Engineer: This site mixes positively charged side chains with greasy ones, so a binder has to bury hydrocarbon without stranding charges. The target is a HicA family addiction module toxin from a Nitrososphaeria archaeon, and the binder is a 91-residue minibinder.

Target: MSRLPNLSARDVAKRLHKLCFKKERQKGSRLTLGRSTGEKVTLPVHCDRELSRGVMKQVINLLEDRFNYTRPEAIEFLRTGRPLKIDCPLTY

Starting binder: QYKLSEKDQEEVDRGAKVIAVRFLNGDYELKNLDEPIEEGVTVEADVEAFEGNIAFIEAYASKDGKKLFLLLMAKKEDGKWKFRVQFVERQ

Co-folded model of the target and the binder:
Amino acid sequence: MSRLPNLSARDVAKRLHKLCFKKERQKGSRLTLGRSTGEKVTLPVHCDRELSRGVMKQVINLLEDRFNYTRPEAIEFLRTGRPLKIDCPLTY
Amino acid sequence: QYKLSEKDQEEVDRGAKVIAVRFLNGDYELKNLDEPIEEGVTVEADVEAFEGNIAFIEAYASKDGKKLFLLLMAKKEDGKWKFRVQFVERQ
Repeated sequence: MSRLPNLSARDVAKRLHKLCFKKERQKGSRLTLGRSTGEKVTLPVHCDRELSRGVMKQVINLLEDRFNYTRPEAIEFLRTGRPLKIDCPLTY
Repeated sequence: QYKLSEKDQEEVDRGAKVIAVRFLNGDYELKNLDEPIEEGVTVEADVEAFEGNIAFIEAYASKDGKKLFLLLMAKKEDGKWKFRVQFVERQ
């Protein structure tokens, strides 16, 4: 089982913006990142704390389900910030 | 990943810095980026290019204890780089 990277909410935002996720809303300690095609992820923001394993797994599931990554590819993307391909809807 | 030409890299880097300084000062204009960087502002941009015509930028600006973090996407259209804001965080 591949080891999950230790990322904060800002780190995940840095990764997902390369798939054209943008900040849609921040309410209290909850940050919502969204993409024009409807994908969304909500991340708890507690200063610079690393996200829980459960939250990271939700991000990995999103990459697998909506971007067709394998689990190792999703983990490597989160670790390095290098997407498999440009997948950015520019019309919104 | 594709590398931008030296000219394109410099243009995107400079444009991102102008935008970051504007945002730090409460100006959200993304056009007409031909202006000098304001003195007394610390600004940095990290530009990563894709496909020769798309860039993703992490930009930071700070002045007098105010700090800004900005994620931008830029695309070259009709020979000109156009910017879009994806994330803004202030401190």

Analyst: Every structure and binding outcome here is computed, not measured. Each step is compared with the running best, initially the starting binder.

Engineer: What happens with tryptophan in place of Glu48 and aspartate in place of Lys75?

Analyst: Computed binding goes down sharply, and no reliable complex emerges. Binder Glu48, on strand 1, forms a salt bridge with target Lys18, while binder Lys75 rests against target Leu90. Losing either interaction could be responsible.

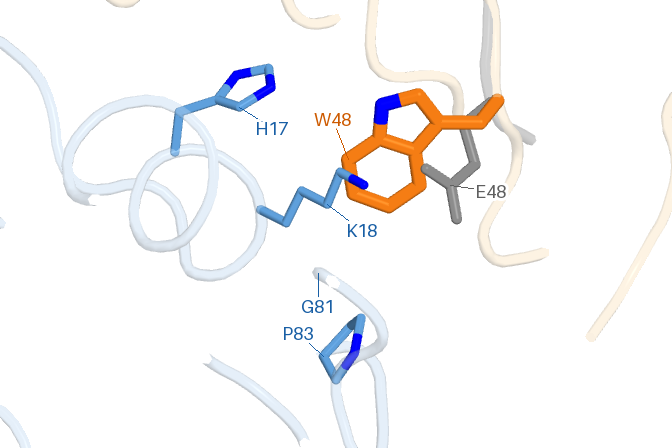
Tryptophan in place of Glu48, overlaid on the earlier pose near target His17, Lys18 and Pro83, with the old side chain gray, the new orange and target residues blue. Here and below, any dashes link polar atoms that lie close in one sampled model; some don't hold up in repeat predictions, and the text doesn't count them.

Engineer: And methionine in place of Arg84, with leucine in place of Glu89?

Analyst: A large predicted loss, with the binder's placement uncertain. On strand 4, Arg84 only grazes the target's tail, but Glu89 pairs with target Arg10. Leucine cannot balance that charge, which is a plausible cause.

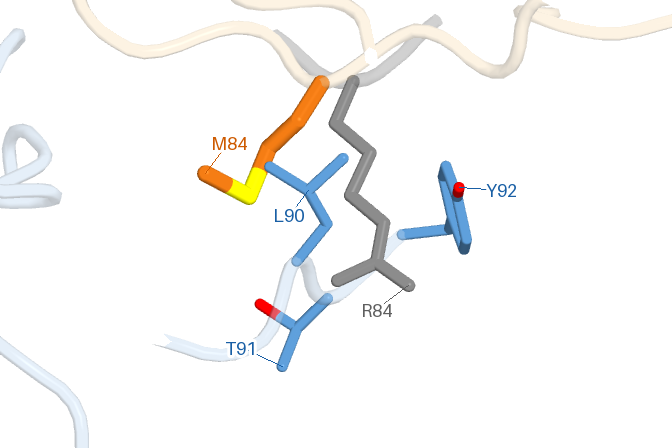
Methionine in place of Arg84, near target Leu90, Thr91 and Tyr92.

Engineer: How about arginine in place of Gln9 and lysine in place of Arg84?

Analyst: That ranks lower. Binder position 9, in the first helix, makes no lasting target contact either way. Lys84 settles against target Tyr92, and binder Leu72 gains a backbone hydrogen bond to target His17, so the contacts don't explain the drop.

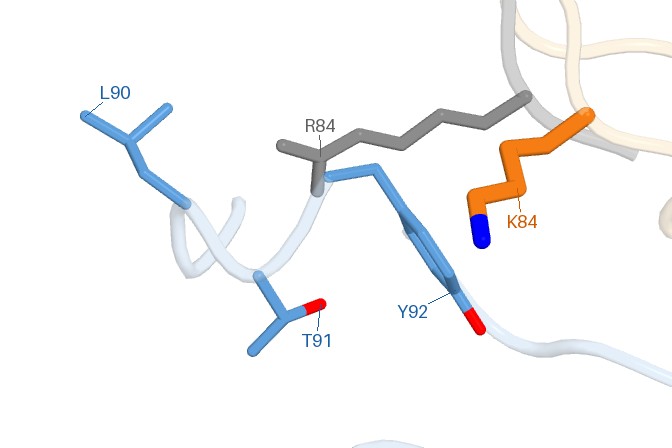
Lysine in place of Arg84, near target Leu90, Thr91 and Tyr92.

Engineer: Methionine in place of Ile57, plus glutamine in place of Glu58?

Analyst: Predicted binding is much weaker, without a dependable pose. On strand 2, Ile57 hardly reaches target His17, whereas Glu58 lies against target Lys14 and forms a salt bridge. Glutamine keeps the shape but drops the charge, my main suspect.

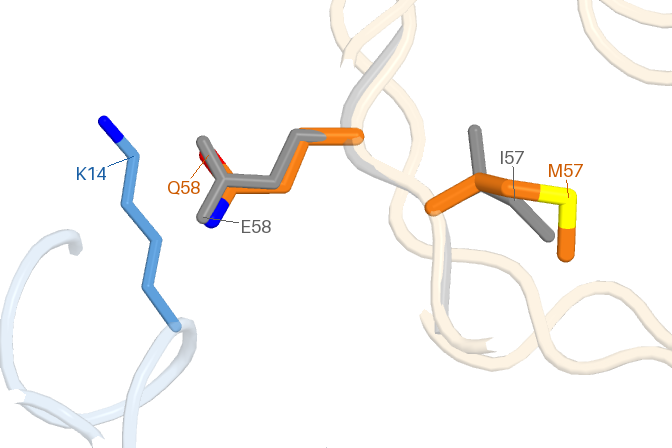
Methionine in place of Ile57 and glutamine in place of Glu58, overlaid on the earlier pose by target Lys14.

Engineer: What about methionine in place of Glu51 and tryptophan in place of Phe56?

Analyst: The pair ranks far lower and finds no convincing fit. Binder Glu51, in a loop, touches target Ile86. Binder Phe56 sits against target His17, Lys18 and Cys20, where a larger ring may be crowded, though either swap could be at fault.

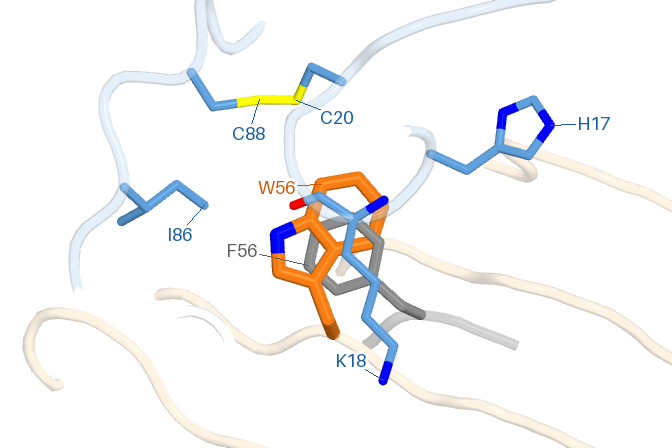
Tryptophan in place of Phe56, near target His17, Lys18 and Cys20.

Engineer: Suppose we put histidine in place of Leu72 and phenylalanine in place of Arg84?

Analyst: Computed binding goes down. Position 72, on strand 3, still just brushes target His17, and Phe84 meets target Leu90 and Tyr92. Elsewhere, binder Glu51 leaves target Ile86, binder Phe56 leaves target Cys20, and binder Tyr60 loses its hydrogen bond to target Lys14. Those losses may outweigh the new packing.

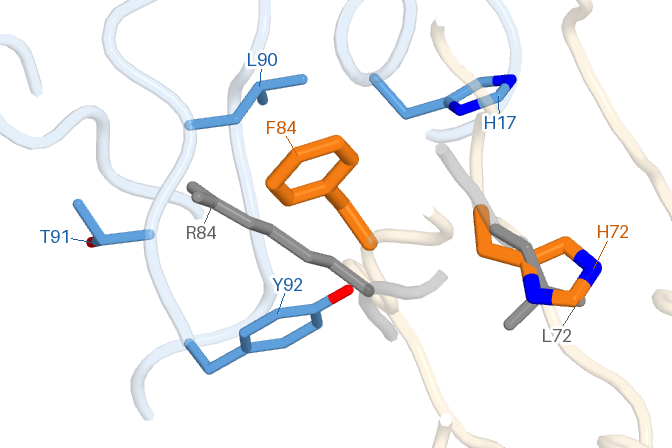
Histidine in place of Leu72 and phenylalanine in place of Arg84, with target His17, Leu90 and Tyr92.

Engineer: Leucine in place of both Phe50 and Gln86?

Analyst: A steep predicted loss, leaving the complex unresolved. Binder Phe50 covers target Pro83 and Ile86. Binder Gln86 hydrogen-bonds to target His17, touches target Lys22 and pairs backbone to backbone with target Lys23. Leucine offers less surface at the first position and no side-chain hydrogen bonds at the second.

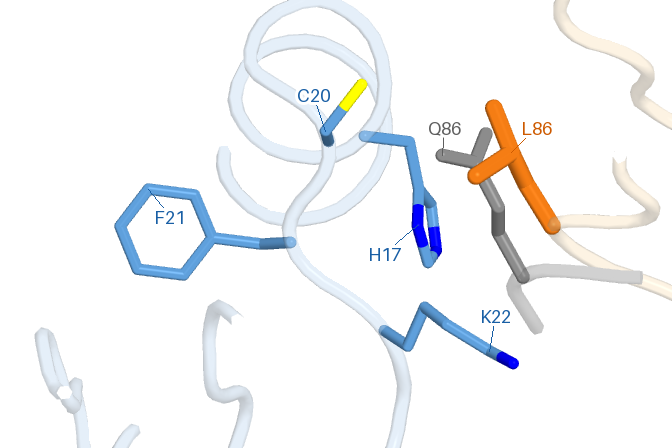
Leucine in place of Gln86, near target His17, Phe21 and Lys22.

Engineer: What does aspartate in place of Phe87 do alone?

Analyst: Predicted binding is weaker, and the pose becomes uncertain. The binder's ring lies on target Ala13, Lys23, Leu31 and Leu33. A short, charged side chain probably suits this largely greasy patch poorly.

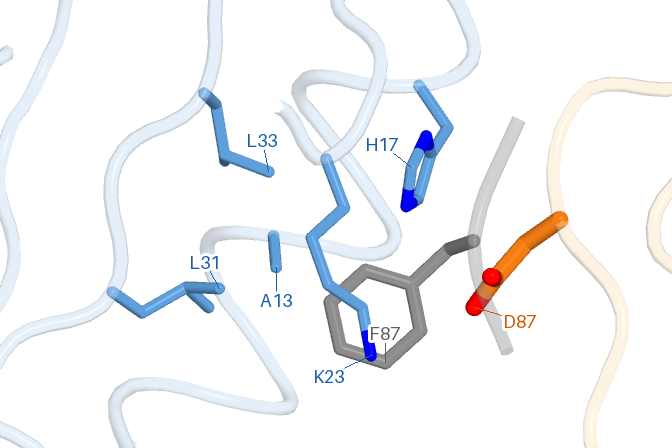
Aspartate in place of Phe87, near target Ala13, Lys23, Leu31 and Leu33.

Engineer: And aspartate in place of Phe56?

Analyst: It ranks far lower, with no trustworthy pose. Target Lys18 might seem a good partner for an acid, but this single swap suggests that a ring's packing against target His17, Lys18 and Cys20 matters more.

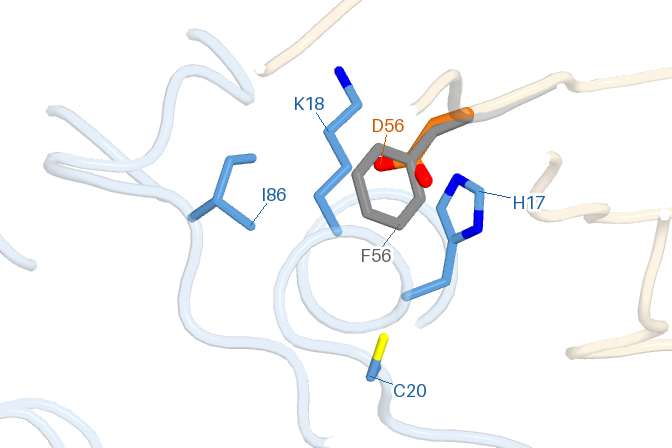
Aspartate in place of Phe56, overlaid on the earlier pose near target His17, Lys18 and Cys20.

Engineer: Tyrosine in place of Arg84?

Analyst: Computed binding goes up, making this the running best. Where arginine only skims the target's tail, tyrosine nestles against Tyr92. Binder Gln86 gains a hydrogen bond to that same residue, although binder Phe87 slips off target Ala13. A ring with a polar tip may suit this spot. Lysine and phenylalanine also reach target Tyr92, but their companion swaps cloud the comparison.

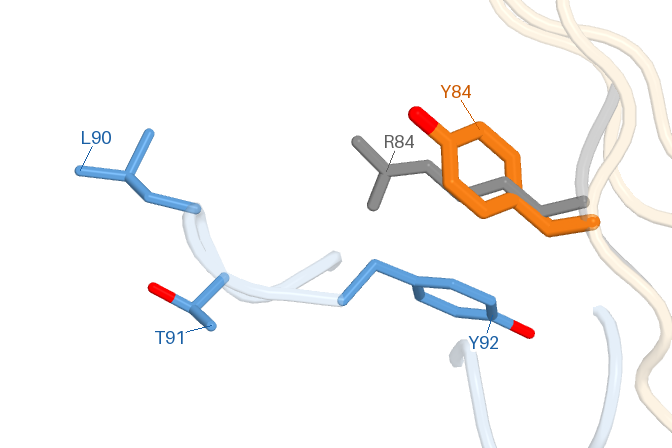
Tyrosine in place of Arg84, near target Leu90, Thr91 and Tyr92.

Engineer: From there, asparagine in place of Gln86 and tyrosine in place of Phe87?

Analyst: A predicted gain, and both carry forward. The shorter Asn86 keeps the hydrogen bonds to target His17, Lys23 and Tyr92, while giving up packing on Tyr92. Binder Tyr87 adds target Ala13 and Leu33 to the ring's contacts with Lys23 and Leu31. Fuller coverage may help, but the credit can't be divided.

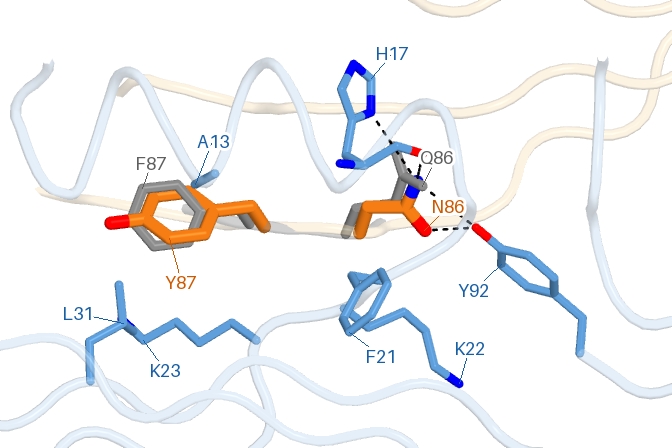
Asparagine in place of Gln86 and tyrosine in place of Phe87, with target Ala13, His17, Lys23, Leu31 and Tyr92.

Engineer: Lysine in place of Glu51, with glutamine in place of Tyr87?

Analyst: Predicted binding is far weaker, and the binder has no settled position. Glu51 by now only grazes target Ile86, while Tyr87 covers the patch around target Leu31. Removing that ring probably hurts, as might adding positive charge against a lysine-rich site.

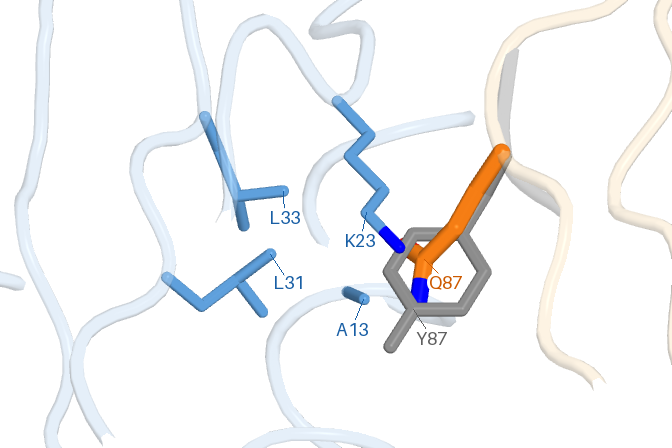
Glutamine in place of Tyr87, overlaid on the earlier pose near target Ala13, Lys23, Leu31 and Leu33.

Engineer: Valine in place of Ile54 and phenylalanine in place of Tyr87?

Analyst: This ranks lower. On strand 2, valine loses isoleucine's faint contact with target Ile86. Phe87 keeps target Ala13, Lys23 and Leu31 but misses Leu33. Both swaps trim the side chain, and either could matter.

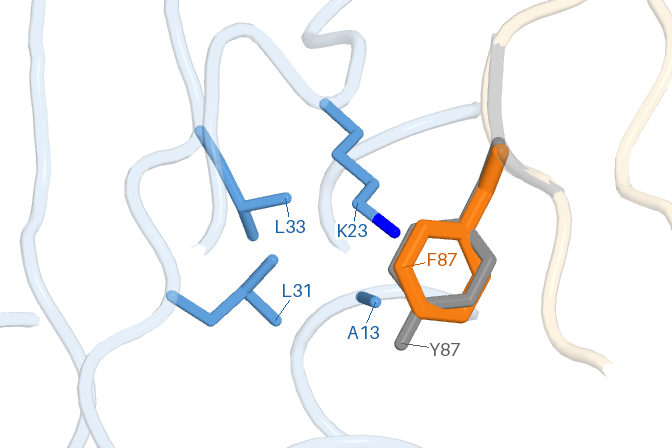
Phenylalanine in place of Tyr87, near target Ala13, Lys23, Leu31 and Leu33.

Engineer: Threonine in place of Glu51 and isoleucine in place of Leu72?

Analyst: Computed binding is about level, so the running best stands. Thr51 sits more firmly on target Ile86, and position 72 remains at the fringe of target His17. Binder Asn86 loses its hydrogen bond to that histidine's backbone, perhaps offsetting the packing.

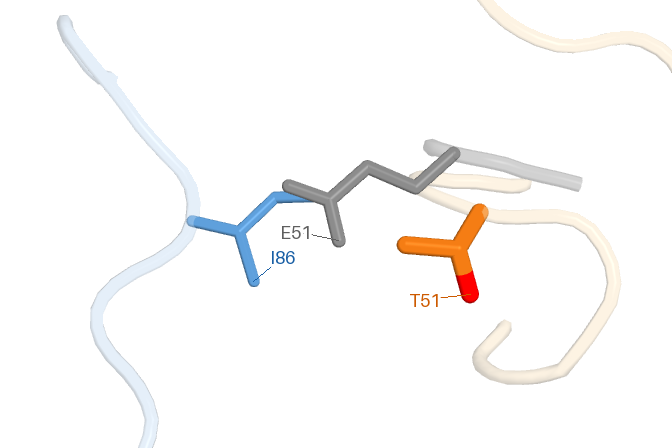
Threonine in place of Glu51, beside target Ile86.

Engineer: Leucine in place of Phe69, and aspartate in place of Leu71?

Analyst: Computed binding goes down heavily, with no credible pose. These strand 3 residues lie on the target's helix, Phe69 against Arg10 and Lys14, and Leu71 against Ala13, Lys14 and His17. Shrinking one and charging the other likely spoils that nonpolar cover.

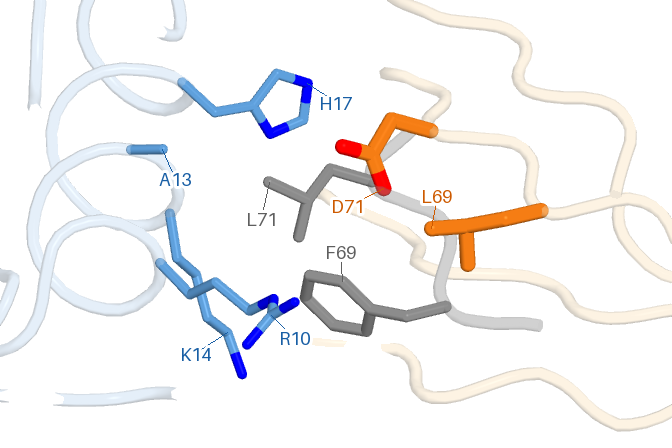
Leucine in place of Phe69 and aspartate in place of Leu71, with target Arg10, Ala13, Lys14 and His17.

Engineer: Isoleucine in place of Leu72, with alanine in place of Met73?

Analyst: Predicted binding is stronger, and this becomes the running best. Position 72 still only brushes target His17. Met73 leans on target Tyr92, whereas alanine merely skims target His17 and Leu90. Binder Ile54 now meets target Ile86 and Cys88, and binder Lys82 reaches target Tyr92, though binder Asn86 loses hydrogen bonds to Tyr92 and the His17 backbone. Less bulk may let the target's tail resettle, but alanine is never tested alone.

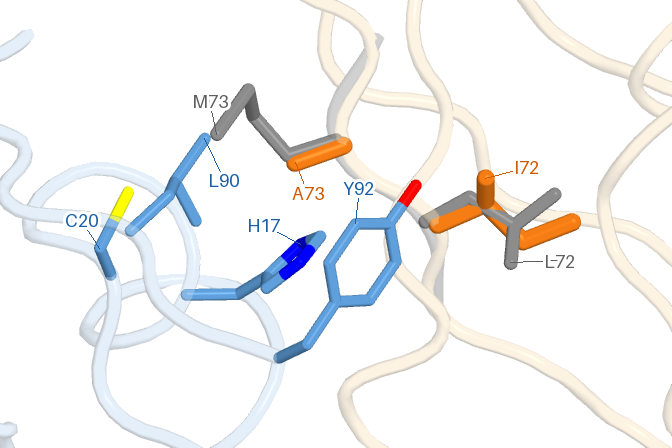
Isoleucine in place of Leu72 and alanine in place of Met73, with target His17, Leu90 and Tyr92.

Engineer: Glutamate in place of Val88?

Analyst: A predicted loss, so valine stays. Either binder residue makes a backbone hydrogen bond to target Lys23, so the contacts offer no explanation. Valine's general preference for strands might contribute.

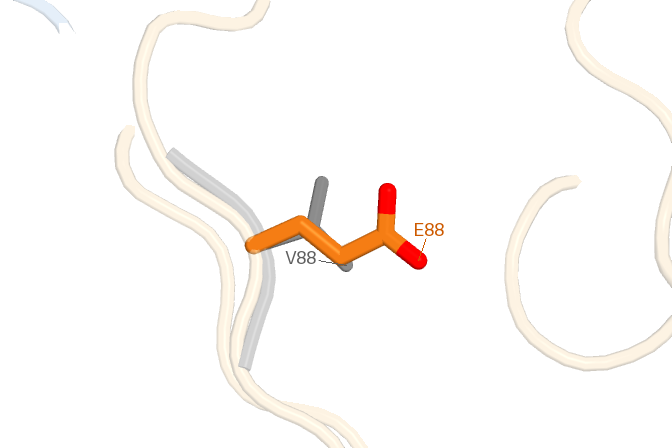
Glutamate in place of Val88, with no target residue close enough to draw.

Engineer: Which design comes out best overall?

Analyst: The one carrying Ile72, Ala73, Tyr84, Asn86 and Tyr87. It ranks far higher than the start, with a confidently predicted interface.

Final binder: QYKLSEKDQEEVDRGAKVIAVRFLNGDYELKNLDEPIEEGVTVEADVEAFEGNIAFIEAYASKDGKKLFLLIAAKKEDGKWKFYVNYVERQ

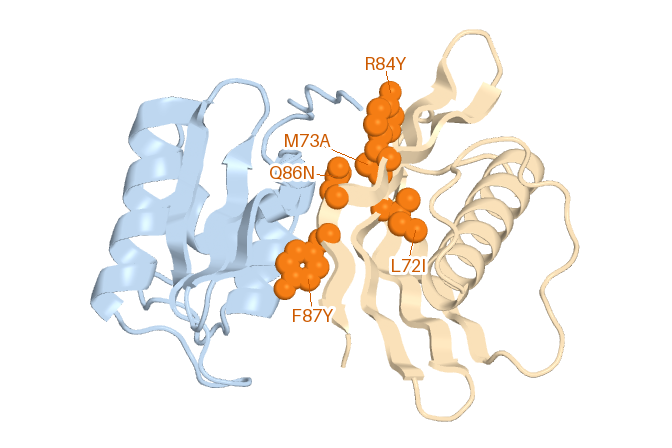
The final complex, with the target pale blue, the binder pale orange and side chains that differ from the start as orange spheres.

Engineer: So what does this target want from a binder?

Analyst: The predictions favor binder acids at 48, 58 and 89, facing target Lys18, Lys14 and Arg10. Between them, binder Phe56, Phe69 and Leu71 cover the target's helix, while binder Phe50 and Ile54 meet its loop around Ile86.

Along the binder's strand 4, they favor tyrosine at 84 against the target's tail, a small amide at 86 bonding to target His17, and tyrosine at 87 over target Leu31 and Leu33, with backbone bonds to target Lys23. A small residue at binder 73 appears to fit.

They disfavor aspartate at binder 56 or 87 and glutamate at 88. Removing the salt bridges or the nonpolar cover at 69 and 71 also looks costly, though that evidence comes from paired swaps.